# Reading a nanobody interface with a DUF721 protein

The target is a DUF721 domain-containing protein from unclassified Acidobacteriota: MIPIHDVLPTALAGLLRNAPLTPEKVAFAWRLAVGPATARATTVDLRDGVLHVRGKDAAWCREIERSAAEIRHRLNTSLGASLIRFISVEMQ

The starting binder is a nanobody (VHH) of 116 residues: QLQLVESGGGLVQAGGSMRLSCAASGTFIADIMGWHRQAPGKQRELVAKILDFLIHYDDSVKGRFTISRDNTKNTVYLQMNSLKVEDTAVYYCAASDDDSDYPDYWGQGTQVTVSS

Structure prediction before any mutation:
Amino acid sequence: MIPIHDVLPTALAGLLRNAPLTPEKVAFAWRLAVGPATARATTVDLRDGVLHVRGKDAAWCREIERSAAEIRHRLNTSLGASLIRFISVEMQ
Amino acid sequence: QLQLVESGGGLVQAGGSMRLSCAASGTFIADIMGWHRQAPGKQRELVAKILDFLIHYDDSVKGRFTISRDNTKNTVYLQMNSLKVEDTAVYYCAASDDDSDYPDYWGQGTQVTVSS
Repeated sequence: MIPIHDVLPTALAGLLRNAPLTPEKVAFAWRLAVGPATARATTVDLRDGVLHVRGKDAAWCREIERSAAEIRHRLNTSLGASLIRFISVEMQ
Repeated sequence: QLQLVESGGGLVQAGGSMRLSCAASGTFIADIMGWHRQAPGKQRELVAKILDFLIHYDDSVKGRFTISRDNTKNTVYLQMNSLKVEDTAVYYCAASDDDSDYPDYWGQGTQVTVSS
């Protein structure tokens, strides 16, 4: 488990929450929640409260699924609202 | 290029513990680092790998081994607890820049021997 203060500084989270909700904002929040290398290896799309994550590696996809509750918490915290209800992970 | 140097191997009694280190040196920090092992007469197999905060363990070591990474030192560690004779192998540090199943960079390996 990585504490929130090691991943997403409070000041940066505040700036992110105030930005308009765009695909770019969602992708940026994703990178902050999972880390830069994981973000480069995945793509994300937020539709109807479901964050659709596509990854290239089955093992990493499984680990993302196992961490989905923590990741969703980080994302909704940085986005400032309960925008994401569920994370759906699939292989590319 | 990335060069990987393992240390910490040796002889240990079954039930004991050992910590391996792998220092990486080069022009970049690899996205994925991990450990593989090769027992006598067997194929090299994944032990553990780490990508950002995501960690994957082979089922045979889950609960007993812990991988960790310190990017400020460009070093990955493997803490091995509750060691069994079947953990005897040469342990290789590995690194890769993508999600491929085959690492791009390998260390020379360090011998771990678990005696009963």

The site is largely helical. The binder's second complementarity-determining loop, CDR2, spans target Val34 to Thr38 and a helix bearing target Ala59, Trp60, Glu63, Ile64 and Ser67. CDR1 reaches target Ala37, Arg40 and Trp60, while CDR3 lies near target Ala41, Lys56 and Asp57. Residues are numbered sequentially along each chain, without an antibody scheme.

All structures and binding effects here come from computation rather than measurement. Each mutant is built from and compared with the template, the best design so far, beginning with the starting binder.

## CDR2 and its surroundings

Q: Binder Asp52 lies against target Gly35 and Ala37, hydrogen bonding to the Ala37 and Thr38 backbone and the Thr38 side chain. Binder Ile55 grazes target Trp60 and Glu63. Does tyrosine in place of Asp52, with threonine in place of Ile55, strengthen or weaken the complex?

A: It weakens the predicted complex, and the template stays. The mutant has no reliable placement on the target. Losing aspartate's hydrogen bonds is a plausible cause, but neither substitution is tested alone.

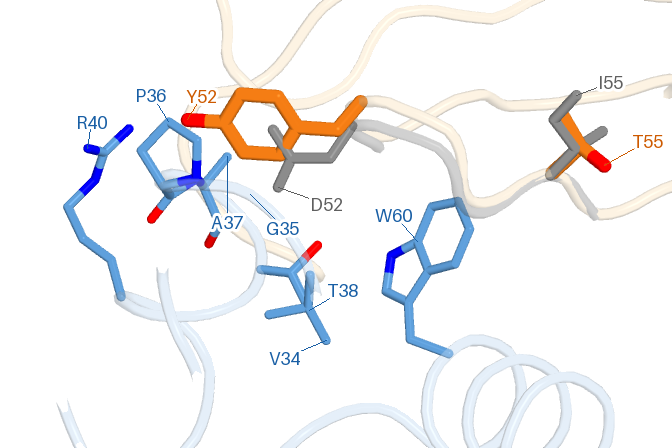
Tyrosine in place of Asp52 and threonine in place of Ile55 are overlaid on the template's pose near target Ala37, Thr38 and Trp60, with old side chains gray, new ones orange and target residues blue. Throughout, dashed lines are the polar contacts of just the one model drawn; the description keeps to bonds found in a majority of the models.

Q: Is tyrosine in place of Ile55, which only brushes target Trp60 and Glu63, a gain, a loss or a wash?

A: A predicted loss, with the new contacts uncertain. Isoleucine's faint contacts do not explain the result.

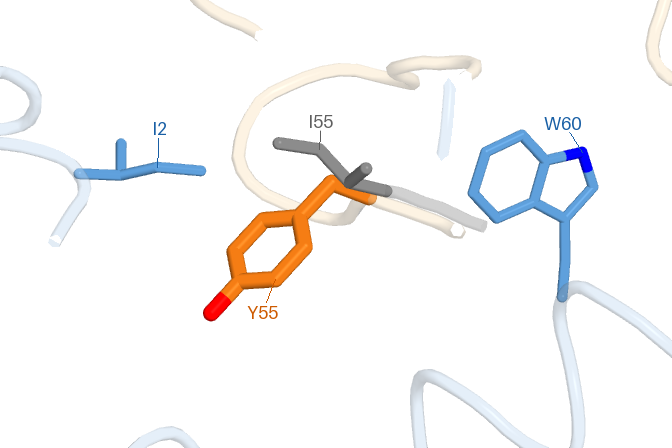
Tyrosine in place of Ile55 appears with target Ile2 and Trp60.

Q: Binder Leu51 rests on target Ala37, Thr38 and Trp60, and binder Phe53 on target Val34, Ser67 and Ile71. How does aspartate in place of Leu51, with valine in place of Phe53, alter the interaction?

A: The modelled interaction is diminished, and no trustworthy arrangement emerges. Burying a charge where leucine sits may be costly, because aspartate must shed its surrounding water, though valine could also contribute.

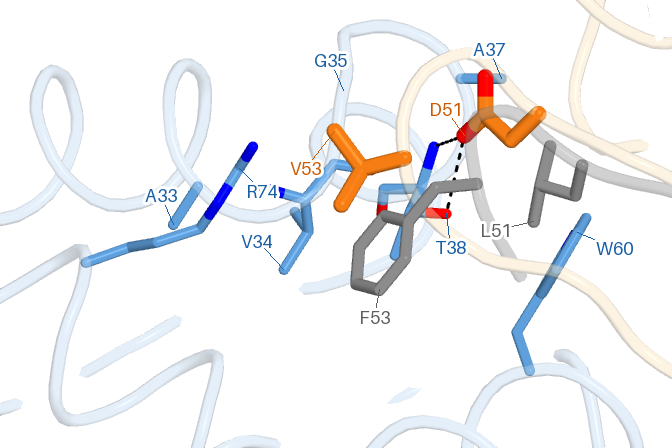
Aspartate in place of Leu51 and valine in place of Phe53 appear with target Val34, Ala37, Thr38 and Trp60.

Q: Binder Ile50 makes only glancing contact with target Trp60. Would leucine in place of Ile50 strengthen the grip?

A: No, the predicted grip weakens, and the binder's position is unclear. Moving the side chain's branch point might disturb the base of CDR2, but the contacts offer no explanation.

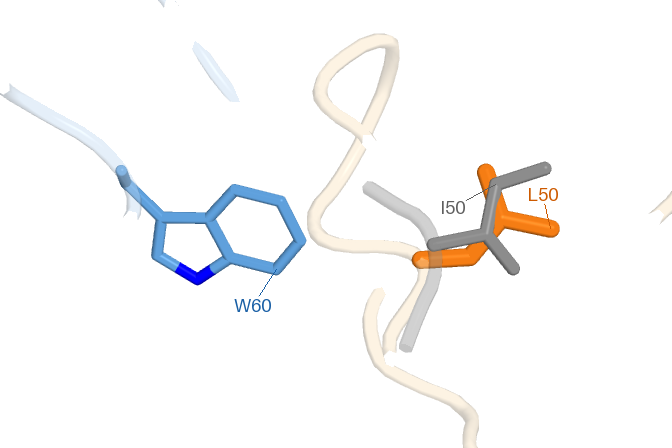
Leucine in place of Ile50 is overlaid on the template's pose beside target Trp60.

Q: Binder His56 touches target Ala59 and Glu63 and hydrogen bonds to the latter, while binder Asp99 skims target Ala41 and Lys56. With isoleucine in place of His56 and arginine in place of Asp99, should we expect improvement?

A: No, expect a decline. Without a dependable structure, the effect of removing histidine cannot be separated from that of reversing a charge in CDR3.

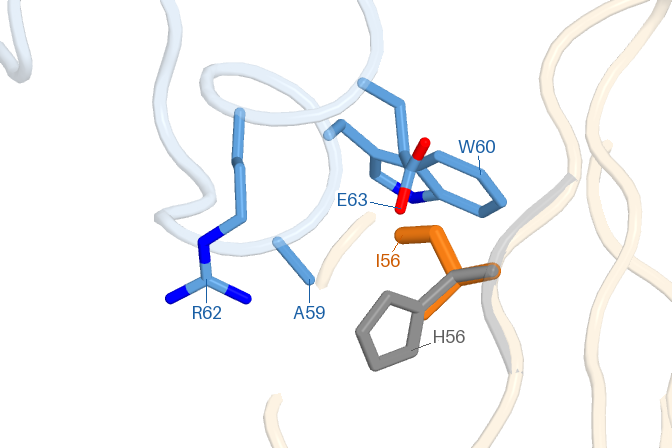
Isoleucine in place of His56 is overlaid on the template's pose near target Ala59, Trp60 and Glu63.

Q: Binder His56 bonds to target Glu63, and binder Asp101 sits near the like charge of target Asp57. Does tyrosine in place of His56, with glycine in place of Asp101, strengthen or weaken the complex?

A: It weakens the computed complex, leaving its geometry unsettled. Any relief of charge repulsion seems to be outweighed, perhaps by tyrosine's bulk or glycine's flexibility.

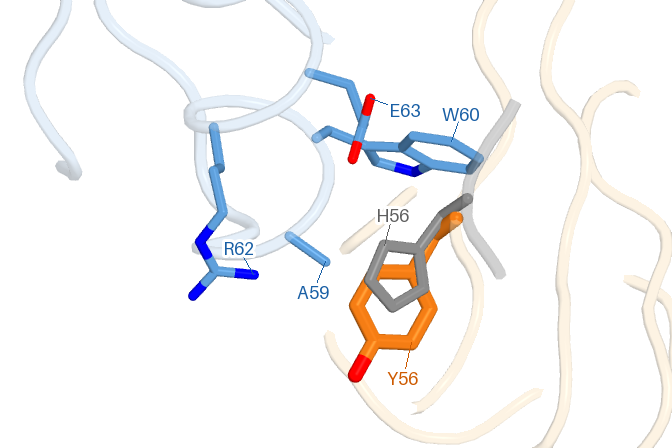
Tyrosine in place of His56 appears with target Ala59, Trp60 and Glu63.

Q: Binder Leu51 meets target Ala37, Thr38 and Trp60, and binder Leu54 nestles against target Trp60, Glu63 and Ile64. Is aspartate in place of Leu51, with isoleucine in place of Leu54, a gain, a loss or a wash?

A: A predicted loss, without a clear binding mode. Both substitutions alter side chains against target Trp60, so either could spoil the fit there.

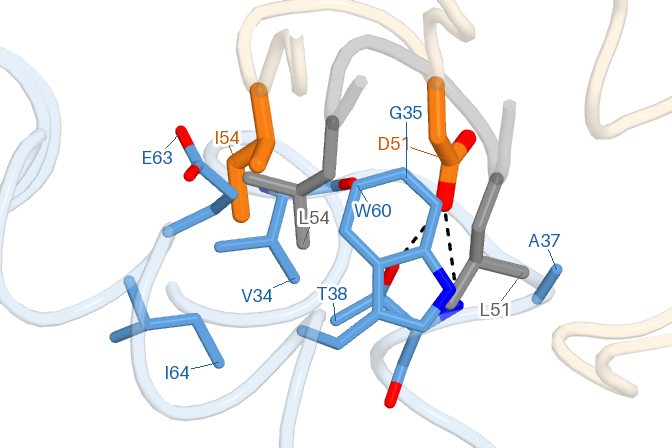
Aspartate in place of Leu51 and isoleucine in place of Leu54 appear with target Thr38, Trp60 and Ile64.

Q: Binder Phe53 reaches target Val34, Ser67 and Ile71. How does valine in place of Phe53, on its own, alter the interaction?

A: The predicted interaction is diminished, and valine's contacts cannot be assigned reliably. This particular template may depend on the extra surface that the ring covers.

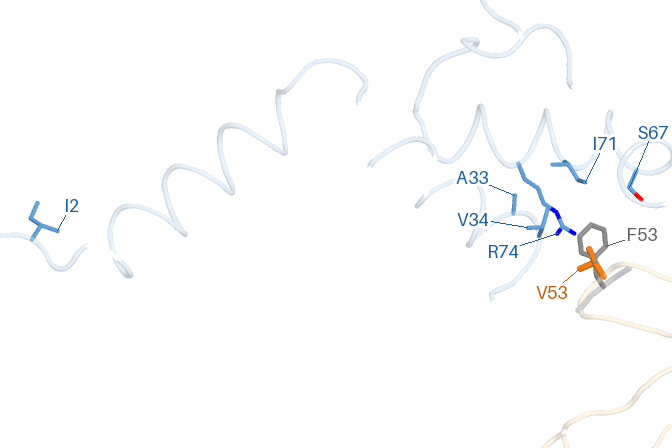
Valine in place of Phe53 appears with target Val34, Ser67 and Ile71.

Q: Binder His56 lies against target Ala59 and the acidic Glu63. Would lysine in place of His56 strengthen the grip?

A: No, the modelled grip weakens. Lysine could in principle form a salt bridge with glutamate, but no convincing structure supports one. An opposite charge alone appears insufficient here.

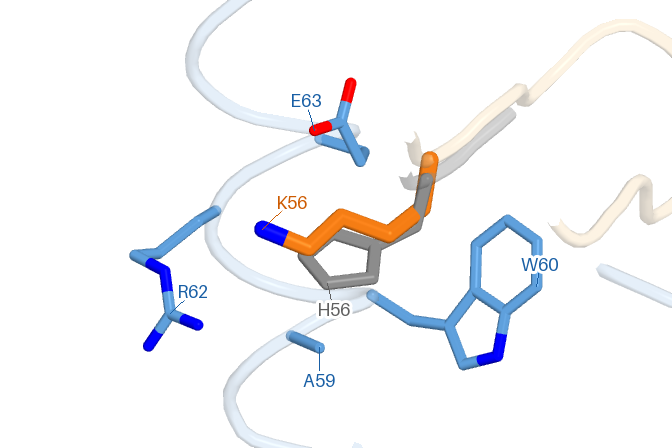
Lysine in place of His56 appears with target Ala59, Arg62 and Glu63.

Q: If the only substitution is tyrosine in place of His56, the hydrogen bond partner of target Glu63, should we expect improvement?

A: No, expect a decline, so tyrosine is unfavorable even without the accompanying glycine. The placement is doubtful, but the larger ring may fit poorly beside target Ala59 and Glu63.

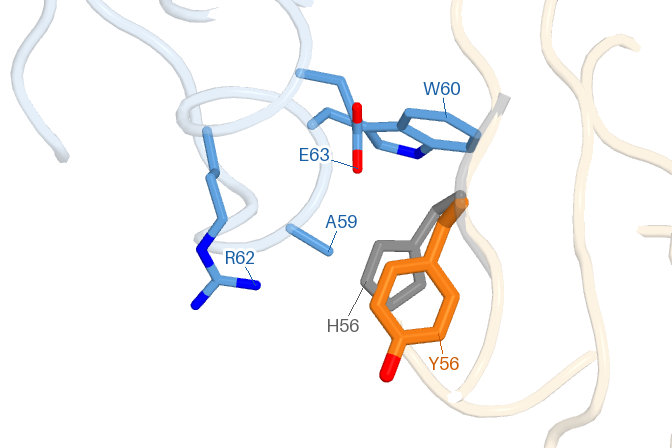
Tyrosine in place of His56 is overlaid on the template's pose near target Ala59 and Glu63.

Q: Binder Leu54 contacts target Trp60, Glu63 and Ile64. Does isoleucine in place of Leu54, by itself, strengthen or weaken the complex?

A: It weakens the predicted complex and leaves the contacts unresolved. Since the two side chains share size and nonpolar character, shape probably matters: isoleucine branches closer to the backbone.

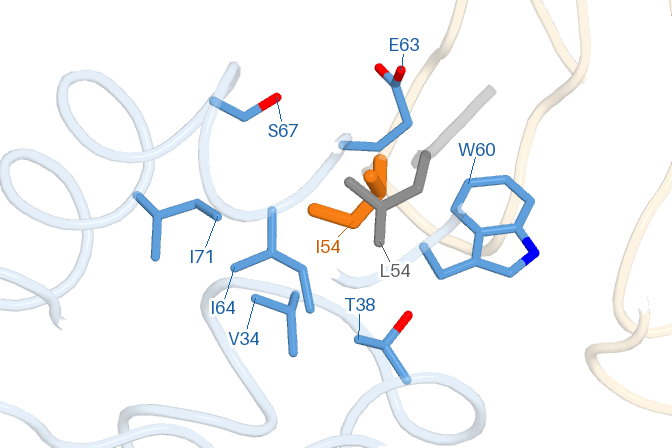
Isoleucine in place of Leu54 appears with target Trp60, Glu63 and Ile64.

Q: Binder Leu51 sits among target Ala37, Thr38 and Trp60. Is tyrosine in place of Leu51 a gain, a loss or a wash?

A: A computed loss, with no secure fit to inspect. A space that suits leucine may be too tight for a rigid ring tipped with a hydroxyl.

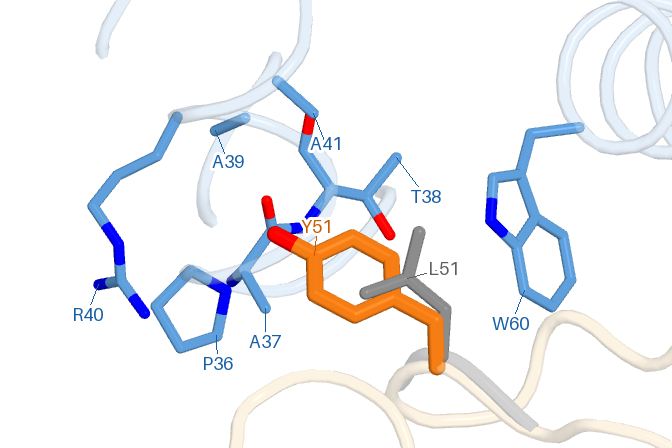
Tyrosine in place of Leu51 is overlaid on the template's pose near target Ala37, Thr38 and Trp60.

## Around target Ala37, Arg40 and Trp60

Q: Binder Asp31 touches target Ala37 and forms a salt bridge with target Arg40, while binder Ile50 grazes target Trp60. How does tryptophan in place of both Asp31 and Ile50 alter the interaction?

A: The modelled interaction is diminished, and the binder's orientation is uncertain. Removing the salt bridge or crowding the base of CDR2 could each be responsible.

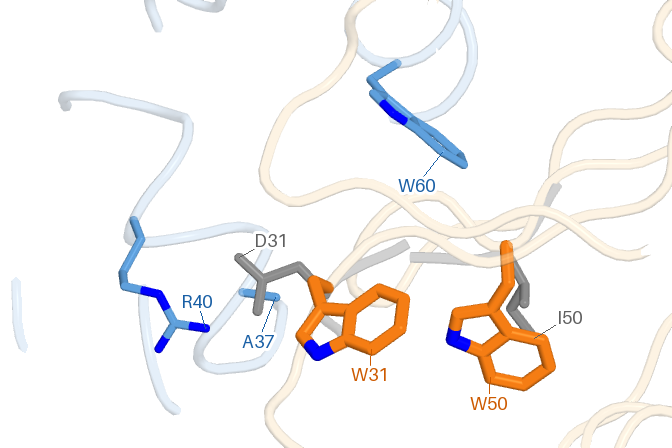
Tryptophans in place of Asp31 and Ile50 are overlaid on the template's pose near target Ala37, Arg40 and Trp60.

Q: Binder Asp52 hydrogen bonds to target Ala37 and Thr38, and binder Asp101 lies near target Asp57. Would serine in place of Asp52, with glycine in place of Asp101, strengthen the grip?

A: No, the predicted grip weakens, and the starting binder remains the template. The new contacts are unreliable. Aspartate suits the exposed backbone NH groups at the start of a helix, and short, neutral serine may serve them less well, although glycine's share is unknown.

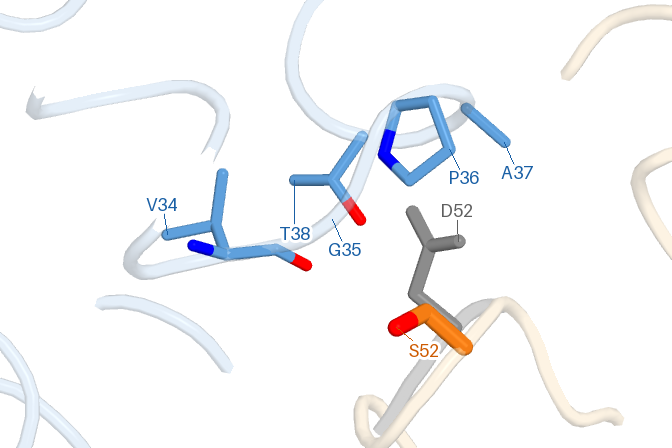
Serine in place of Asp52 is overlaid on the template's pose near target Gly35, Ala37 and Thr38.

Q: Binder Ile32 leans on target Trp60. With valine in place of Ile32, should we expect improvement?

A: Yes, improvement is expected, and this mutant becomes the template. Binder Val32 still meets target Trp60. Being one carbon smaller may ease the fit, but the unchanged contact does not explain the gain.

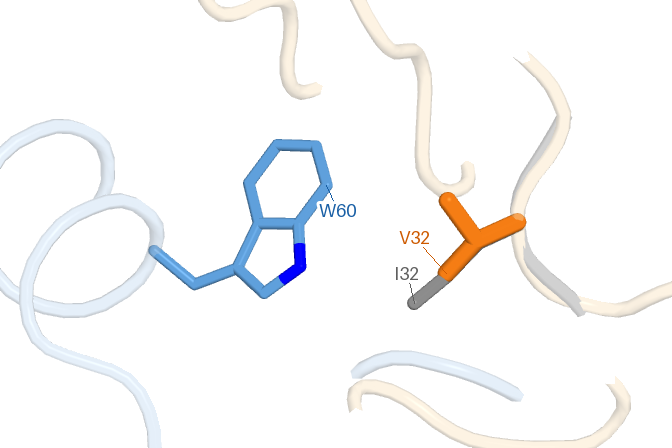
Valine in place of Ile32 appears with target Trp60.

## The CDR3 edge

Q: Binder Asp98 has no consistent contact with the target. Does valine in place of Asp98 strengthen or weaken the complex?

A: It greatly strengthens the predicted complex, and Val98 joins Val32 in the template. Binder Val98 now rests on target Ala41, while binder Asp99 loses its contact there. A nonpolar side chain is probably a better partner for alanine's methyl group, and removing a negative charge from this acidic loop may also help.

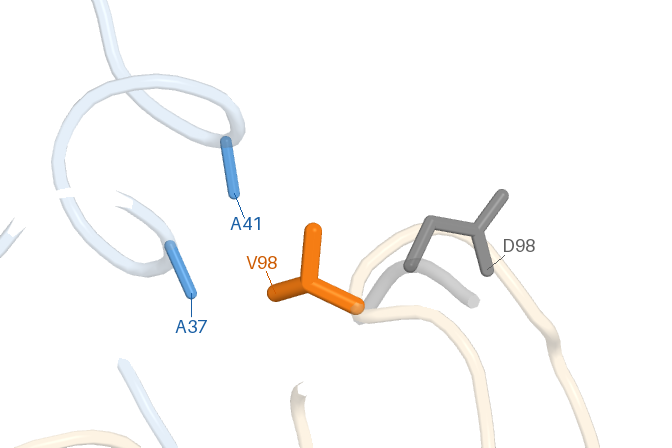
Valine in place of Asp98 appears with target Ala37 and Ala41.

## CDR2 beside target Val34 and Glu63

Q: In this template, binder Phe53 contacts target Val34, Ser67, Ile71 and Arg74. Binder His56 touches target Ala59, Trp60 and Glu63, hydrogen bonding to the last. Is valine in place of Phe53, with isoleucine in place of His56, a gain, a loss or a wash?

A: A predicted gain, and both substitutions enter the template. Binder Val53 keeps only target Val34, and binder Ile56 retains histidine's neighbors without the hydrogen bond. Elsewhere, binder Asp52 gains contact with target Val34, and binder Lys49 loses its salt bridge to target Asp57.

Better nonpolar packing may outweigh these losses, though this pair alone cannot assign credit. Both substitutions appear in poorer mutants of the starting binder, which suggests that the surrounding sequence matters.

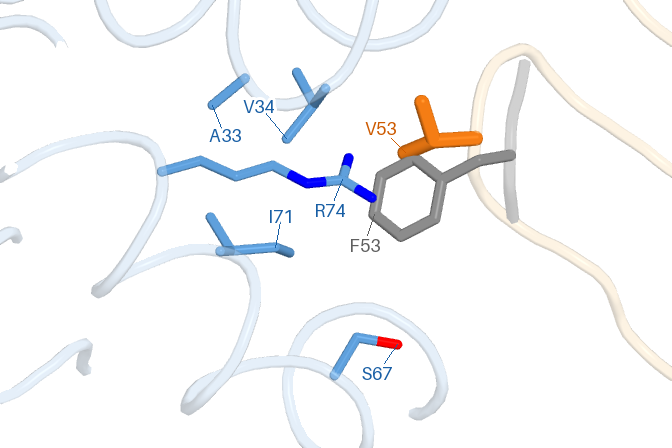
Valine in place of Phe53 appears with target Val34, Ser67, Ile71 and Arg74.

Q: Binder Val53 touches only target Val34. How does phenylalanine in place of Val53 alter the interaction?

A: It leaves the predicted interaction about the same, so the template keeps valine. The ring regains target Ser67, Ile71 and Arg74 without evident benefit. This points to binder Ile56 as the likely source of the preceding gain, and suggests that the ring becomes dispensable once other positions fit better.

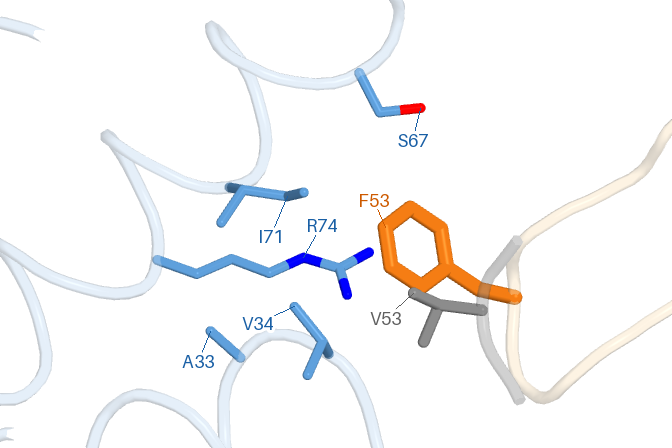
Phenylalanine in place of Val53 appears with target Val34, Ser67, Ile71 and Arg74.

## The whole interface

The best design carries valine in place of Ile32, Phe53 and Asp98, and isoleucine in place of His56. It is predicted to be far better than the starting binder, and its interface is modelled with confidence.

Its sequence is: QLQLVESGGGLVQAGGSMRLSCAASGTFIADVMGWHRQAPGKQRELVAKILDVLIIYDDSVKGRFTISRDNTKNTVYLQMNSLKVEDTAVYYCAASDVDSDYPDYWGQGTQVTVSS

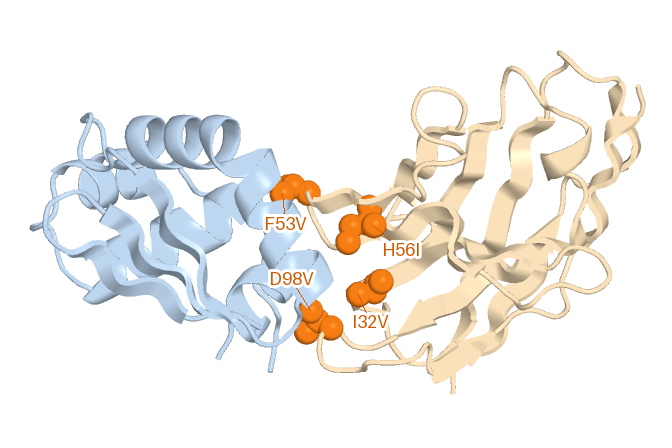
The final complex shows the target in pale blue and the binder in pale orange, with side chains that differ from the start as orange spheres.

The predictions favor aliphatic side chains around target Trp60, supplied by binder Val32, Leu51, Leu54 and Ile56, with binder Lys49 also against the ring. They strongly favor valine at binder position 98, facing target Ala41. Binder position 53, against target Val34, accepts valine or phenylalanine in the final design, although the starting binder prefers the ring.

Polar contacts flank this patch: binder Asp52 bonds to target Ala37 and Thr38, and binder Asp31 pairs with target Arg40. The predictions support keeping both aspartates, with the caution that each is replaced only alongside another substitution.

As tested on the starting binder, the predictions disfavor tyrosine at binder positions 51, 55 and 56, lysine at 56, and pairs that put aspartate at 51. Even exchanging leucine and isoleucine at 50 or 54 is unfavorable. Overall, they favor modestly sized, closely fitted nonpolar side chains, with no added bulk or charge around target Trp60.